Designing a nanobody against a bacterial Tram-like protein

Our target is a bacterial Tram-like protein: MNILNEAMKVLKLNLKPFDLTNLTKKKTYLCALNDENLLLIYTGKARFINKDAIFINNLANDFDLKYKYFFTKSPLCSKAKHYLEEKGFHIHAIL

Our starting nanobody, numbered sequentially along its chain, is: DVQLVESGGGLVQPGGSLRLSCAASGFTFGDYSMGWFRQAPGKEREFIGTITRSGGNTWYAVSEKGRFTISRDNSKNTLYLQMNSLRPEDTAVYYCARDRVPGREEFYKYWGQGTLVTVSS

Every structure and binding effect here is computed rather than measured.

1. We begin with two swaps in the nanobody, Trp59 to Thr and Arg100 to Tyr. Trp59, in the binding loop CDR2, rests against target Asn22 and Leu23. Arg100, in CDR3, hydrogen-bonds to the backbone of target Asp35 and Asp64. Relative to the starting sequence, our incumbent, predicted binding deteriorates. The model cannot place this design reliably, so we can only suspect that losing the broad tryptophan ring, the arginine's hydrogen bonds or both is costly. Neither swap is kept.

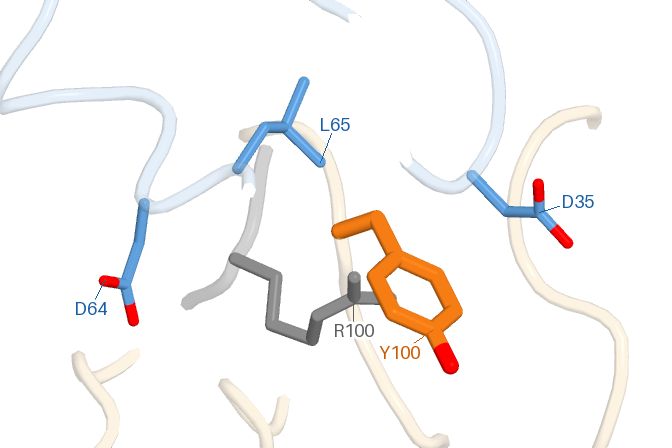
Arg100 to Tyr, with the old side chain in gray, the new one in orange, and target Asp35, Asp64 and Leu65 in blue. Dashes in these pictures mark polar contacts in a single prediction; the text follows the consensus of the predictions, so the two can differ.

2. Now take Arg98 to Glu and Phe107 to Leu, both in CDR3. Arg98 grazes target Asp64, while Phe107 lies across target Leu33, Asn34 and Asp35. By the model's reckoning, this design is a weaker binder than the incumbent, and we drop it. Its contacts are uncertain. Glutamate may be repelled by the nearby aspartate, and leucine may cover less surface than the ring does.

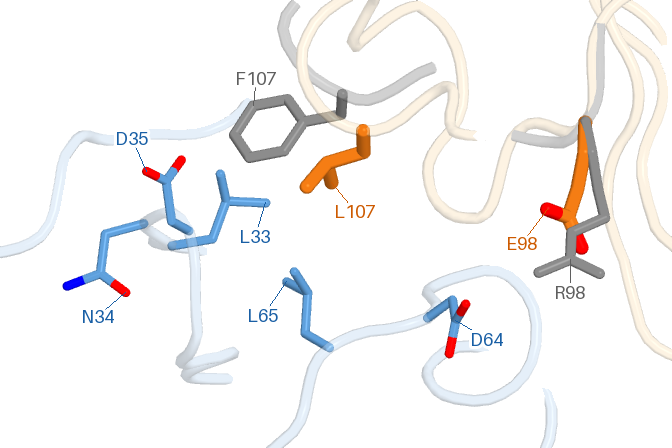
Phe107 to Leu and Arg98 to Glu, overlaid on the incumbent's pose, with target Leu33, Asn34, Asp35 and Asp64.

3. Here we pair Asp31 to Gly in CDR1 with Arg53 to Asp in CDR2. Both old residues meet target Asn61, Asp31 only faintly. Against the target, this form is predicted to perform worse than the incumbent, which stays. No dependable geometry emerges, but an aspartate at position 53 would plausibly clash in charge with target Asp62, and glycine could loosen CDR1.

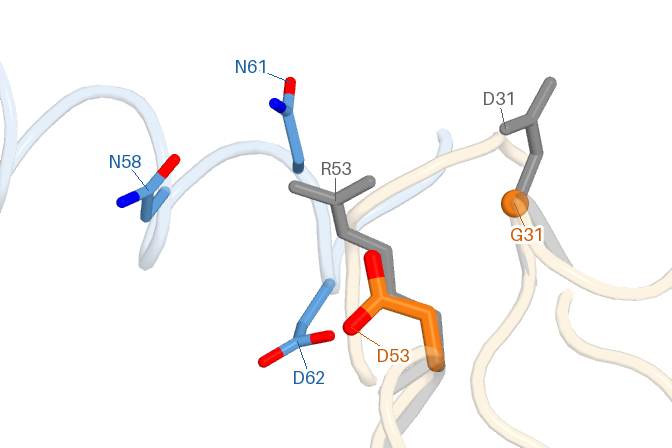
Arg53 to Asp and Asp31 to Gly, overlaid on the incumbent's pose, with target Asn58, Asn61 and Asp62.

4. Consider Asn57 to Ile in CDR2 and Arg104 to Leu in CDR3. Asn57 just brushes target Leu23, and Arg104 leans on target Phe18. With this pair, predicted binding improves, and the design becomes our incumbent. Ile57 now sits against that leucine, while Leu104 keeps the contact with the phenylalanine. Both swaps give a hydrophobic target residue a hydrophobic partner, which probably helps, though we cannot divide the credit.

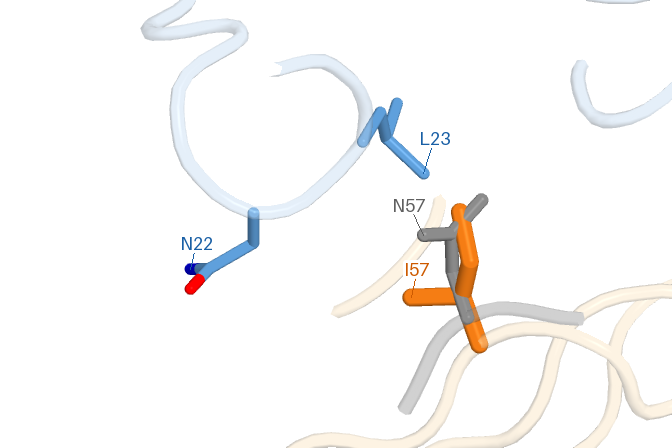
Asn57 to Ile beside target Asn22 and Leu23.

5. Next come Val101 to Ile and Leu104 to Thr, in CDR3. Val101 nestles among target Phe18, Leu33, Phe63 and Leu65, and Leu104 touches the same Phe18. The model rates this design a weaker binder than the incumbent, so both swaps go. The new arrangement is unresolved. Isoleucine may crowd the hydrophobic cluster, or the smaller, more polar threonine may make a poor partner for the ring.

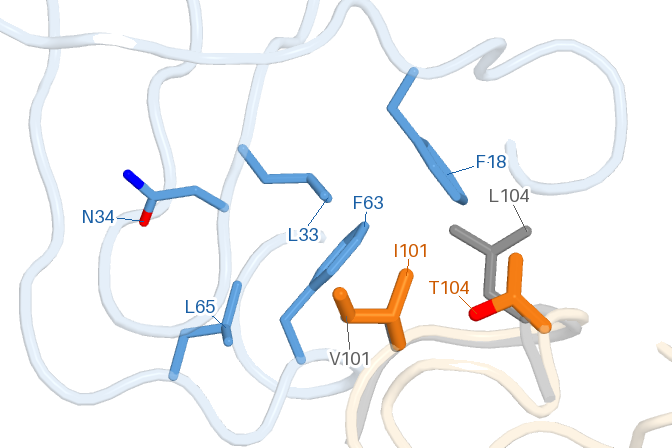
Val101 to Ile and Leu104 to Thr with target Phe18, Leu33, Phe63 and Leu65.

6. This design combines Thr52 to Phe with Arg100 to Gln. Thr52, in CDR2, sits against target Asp62, and Arg100 bonds to the target backbone at Asp35 and Asp64. It is expected to perform far worse than the incumbent, and we discard it. Without a trustworthy structure, we have two suspects: a bulky ring where a small side chain fitted, and a shorter, neutral residue between two target aspartates.

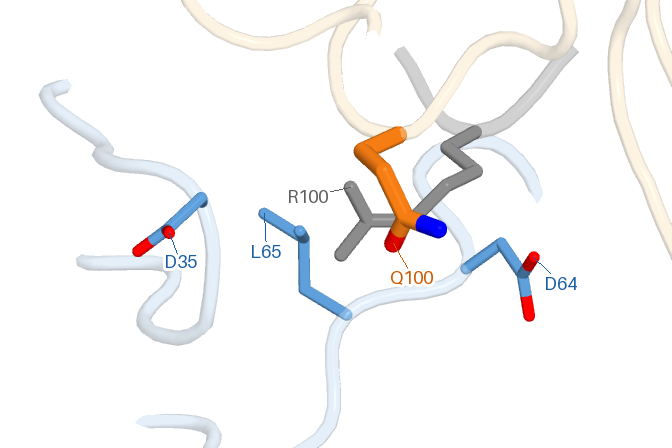
Arg100 to Gln beside target Asp35, Asp64 and Leu65.

7. Now a single swap in CDR1, Ser33 to Asn. In the incumbent, the serine makes only glancing contact with target Asp62. Computed binding deteriorates, so the incumbent stands. The model gives no firm placement for the asparagine, and the contacts do not explain the loss.

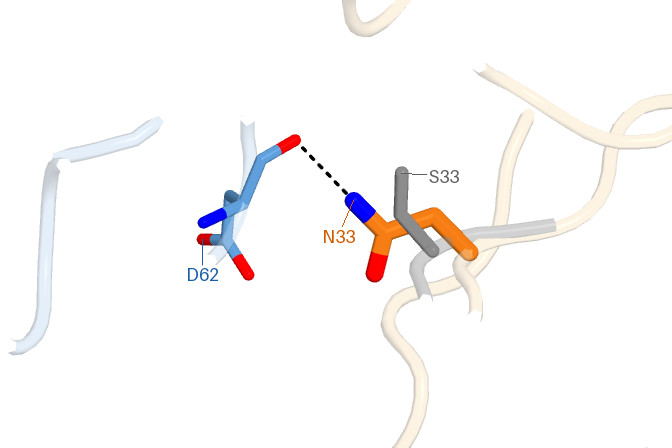
Ser33 to Asn beside target Asp62.

8. We turn to two neighbours, Arg100 to Val and Val101 to Ile. The arginine holds the backbone of target Asp35 and Asp64, and the valine occupies the target's hydrophobic cluster. By the model's reckoning, this is a far weaker binder than the incumbent, and neither swap survives. We cannot say where it docks. A valine side chain has neither charge nor hydrogen-bond donors, a likely cost at position 100, although Ile101 may contribute.

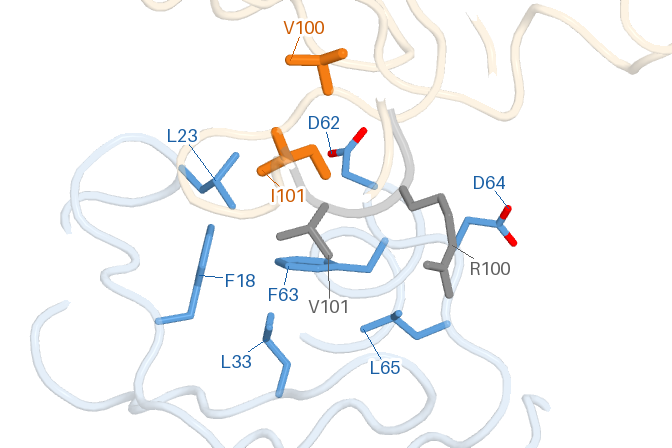
Arg100 to Val and Val101 to Ile, overlaid on the incumbent's pose, with target Phe18, Leu33, Phe63, Asp64 and Leu65.

9. Take Arg100 to His with Pro102 to Tyr. Next to the arginine and its backbone bonds, Pro102 fits against target Leu23, Asp62 and Phe63. In the prediction, this form performs far worse than the incumbent, and we set it aside. Its binding geometry is unclear. Histidine is shorter than arginine and mostly neutral, while tyrosine adds bulk and removes proline's restraint on the loop, so either could unsettle CDR3.

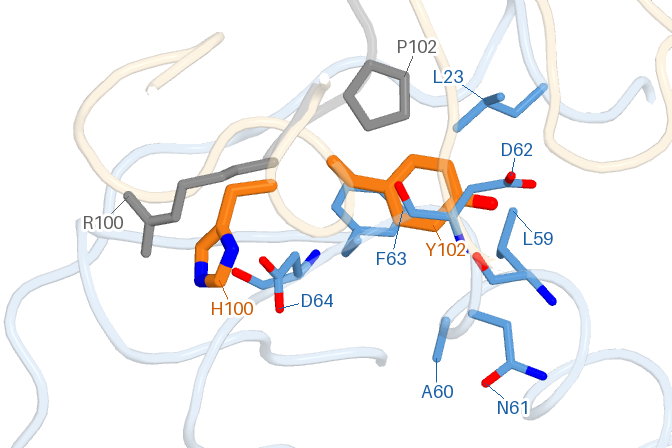
Pro102 to Tyr and Arg100 to His, overlaid on the incumbent's pose, with target Leu23, Asp62, Phe63 and Asp64.

10. Here is Val101 to Phe on its own. Recall that target Phe18, Leu33, Phe63 and Leu65 surround the valine. Relative to the incumbent, predicted binding deteriorates sharply, and valine stays. No reliable complex comes out, but this time we know which swap is responsible. Both side chains are hydrophobic, so the likely problem is a ring too large for the space.

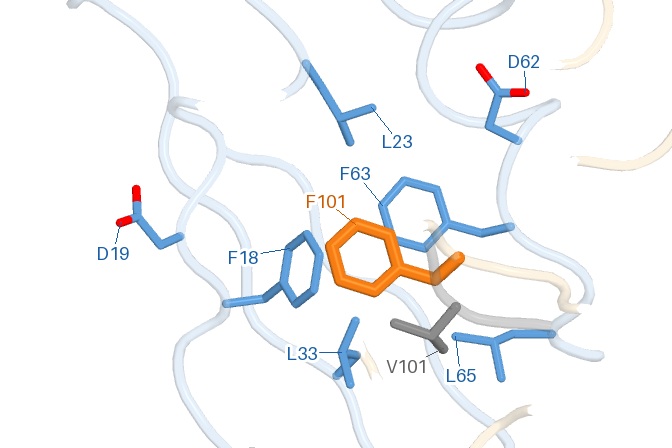
Val101 to Phe, overlaid on the incumbent's pose, among target Phe18, Leu33, Phe63 and Leu65.

11. Further along CDR3 we have Glu106 to Phe. The glutamate only skims target Lys16. The model makes this design a weaker binder than the incumbent, so we keep the glutamate. Where the ring would lie is uncertain. Opposite charges attract even without close packing, and the swap may forfeit that attraction.

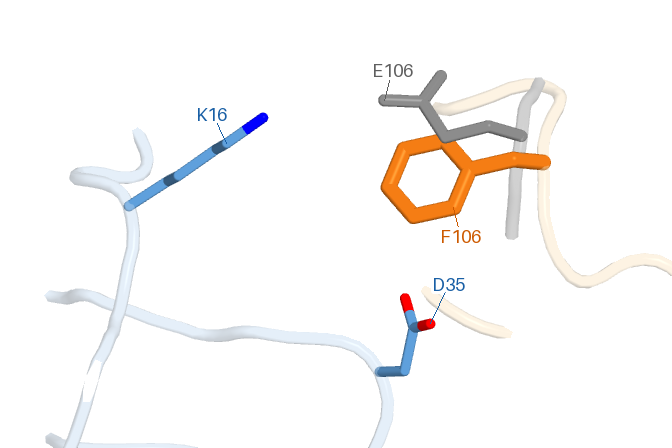
Glu106 to Phe with target Lys16 and Asp35.

12. Now Pro102 to Arg comes with Phe107 to His. The proline touches target Leu23, Asp62 and Phe63, and the phenylalanine covers target Leu33, Asn34, Asp35 and Leu65. This form is predicted to perform far worse than the incumbent and is dropped. We have no secure view of its contacts, but both swaps bring more polar groups to partly hydrophobic surfaces, which may spoil the packing.

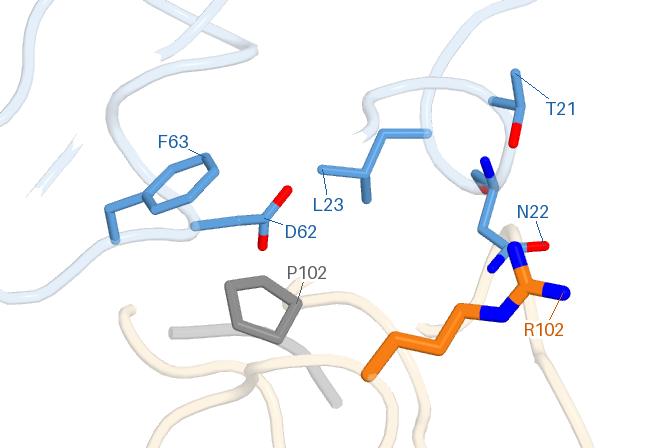
Pro102 to Arg, overlaid on the incumbent's pose, with target Leu23, Asp62 and Phe63.

13. Consider Arg53 to Leu with Arg100 to His. In the incumbent, Arg53 lies against target Asn61 and Asp62, and its backbone hydrogen-bonds to the latter. Arg100 still grips target Asp35 and Asp64. Modelled binding deteriorates greatly, so both arginines remain. The design finds no convincing position. Each swap removes positive charge beside an acidic surface, which is a plausible cause.

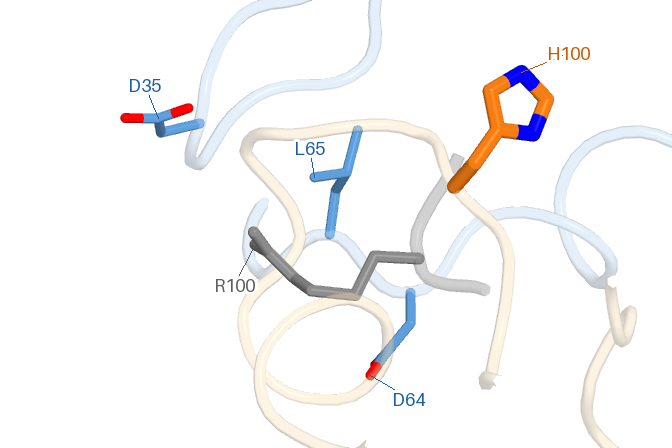
Arg100 to His, overlaid on the incumbent's pose, with target Asp35, Asp64 and Leu65.

14. This design joins Ser33 to Asn with Asp99 to Gly. Ser33 grazes target Asp62, and Asp99, in CDR3, has no lasting contact with the target. By the model's reckoning, it is a stronger binder than the incumbent, and we carry both swaps forward. Asn33 now hydrogen-bonds to the backbone of target Asp62, although binder Tyr32 loses target Asp64 and binder Arg53 loses target Asp62. Compare design 7, which differs only in retaining Asp99: glycine evidently helps, at least alongside Asn33. Perhaps it lets the loop adjust, or removes an unwelcome negative charge.

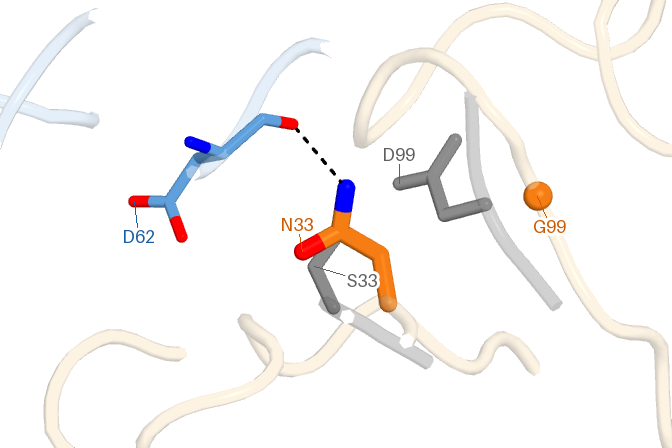
Ser33 to Asn and Asp99 to Gly with target Asp62.

15. Next is Phe29 to Ile, at a CDR1 position with no persistent target contact. This form is predicted to perform far better than the incumbent, and it takes over. Ile29 makes no regular contact either, and binder Arg53 stops packing against target Asn61, so the contacts do not explain the gain. This position often points into a nanobody's own fold, and the swap may reshape CDR1 from within.

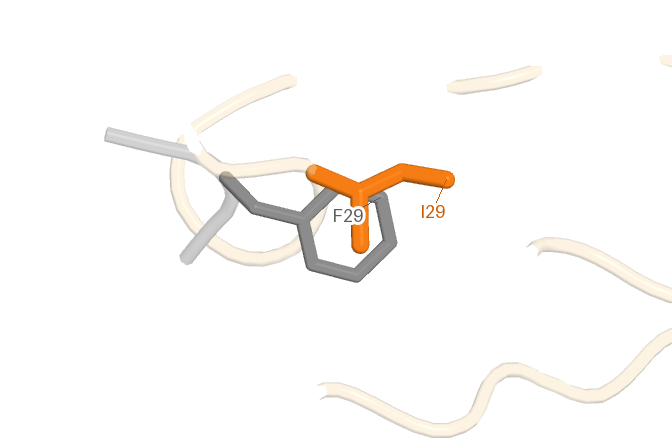
Phe29 to Ile, with no target residue close enough to be drawn.

16. Now take Leu104 to Tyr, where the leucine rests on target Phe18. Relative to the incumbent, predicted binding deteriorates steeply, and we retain leucine. Tyrosine still meets that phenylalanine, but binder Phe107 loses its contact with target Asp35. The rigid ring may disturb the surrounding loop even while keeping its own partner.

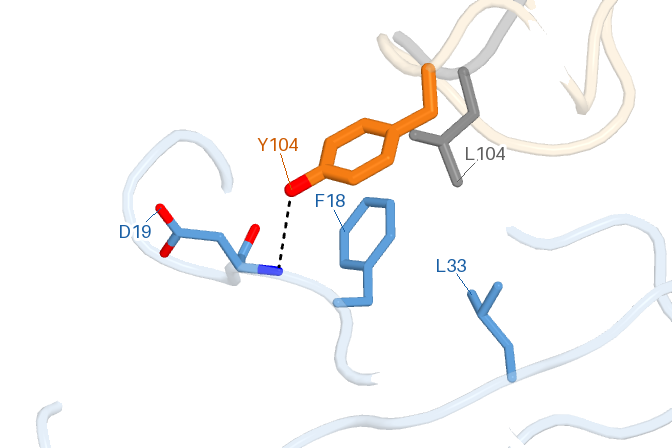
Leu104 to Tyr with target Phe18, Asp19 and Leu33.

17. Here we pair Asn33 to Ile with Val101 to Ile. Asn33 bonds to the backbone of target Asp62, and Val101 sits in the target's hydrophobic cluster. The model judges this a far weaker binder than the incumbent, so neither swap is kept. Ile33 loses the hydrogen bond and merely brushes target Asp62 and Asp64, while Ile101 retains valine's partners. The lost bond is the visible suspect, but crowding at position 101 remains possible.

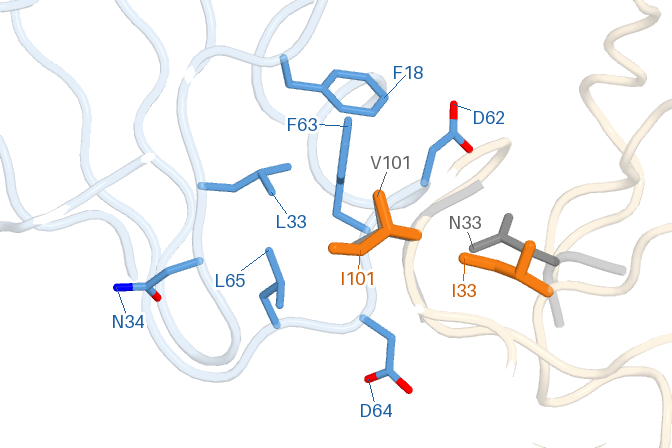
Asn33 to Ile and Val101 to Ile with target Phe18, Leu33, Asp62, Phe63, Asp64 and Leu65.

Our best overall is design 15, which is predicted to bind far better than the start. It carries Phe29 to Ile, Ser33 to Asn, Asn57 to Ile, Asp99 to Gly and Arg104 to Leu, and its interface is modelled with confidence. Its sequence is: DVQLVESGGGLVQPGGSLRLSCAASGFTIGDYNMGWFRQAPGKEREFIGTITRSGGITWYAVSEKGRFTISRDNSKNTLYLQMNSLRPEDTAVYYCARGRVPGLEEFYKYWGQGTLVTVSS

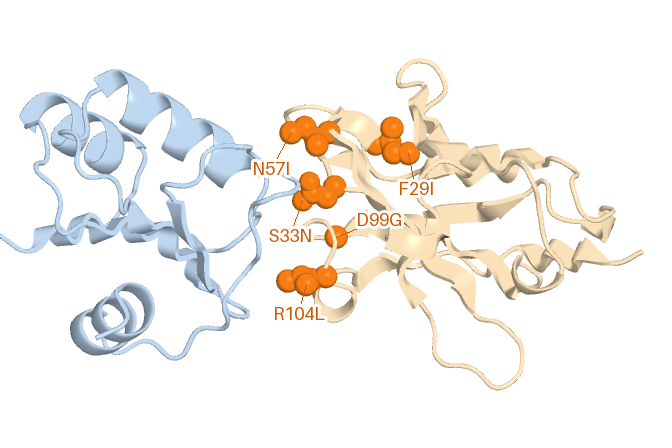
The whole final complex, with the target in pale blue, the binder in pale orange and the side chains that differ from the start as orange spheres.

So what does this target want? On its hydrophobic surfaces, the predictions favor nonpolar side chains of the right shape. Binder Val101 fits among target Phe18, Leu33, Phe63 and Leu65. Around it, binder Leu104 covers target Phe18, and binder Phe107 spans target Leu33 through Asp35, plus Leu65. In CDR2, Ile57 and Trp59 share target Leu23.

Along the target's acidic loops, the predictions favor hydrogen-bonding groups and positive charge. Binder Arg100 bonds to the backbone of target Asp35 and Asp64 and, in the final model, forms a salt bridge with the former. Every design replacing it fares worse, though each also carries a second swap. Binder Asn33 and Ser54 hydrogen-bond to target Asp62, with the small Thr52 alongside, and binder Arg53 bonds to the backbone of target Asn61. Away from direct contact, the predictions favor Ile29 in the binder, and Gly99 as the companion to Asn33.

They argue against phenylalanine at binder positions 101 and 106, and against tyrosine at 104. On the less direct evidence of paired swaps, they also discourage isoleucine at 101, new acidic residues near the target's aspartates, and large replacements for binder Pro102, even though that proline is no longer among the main contacts in the final model.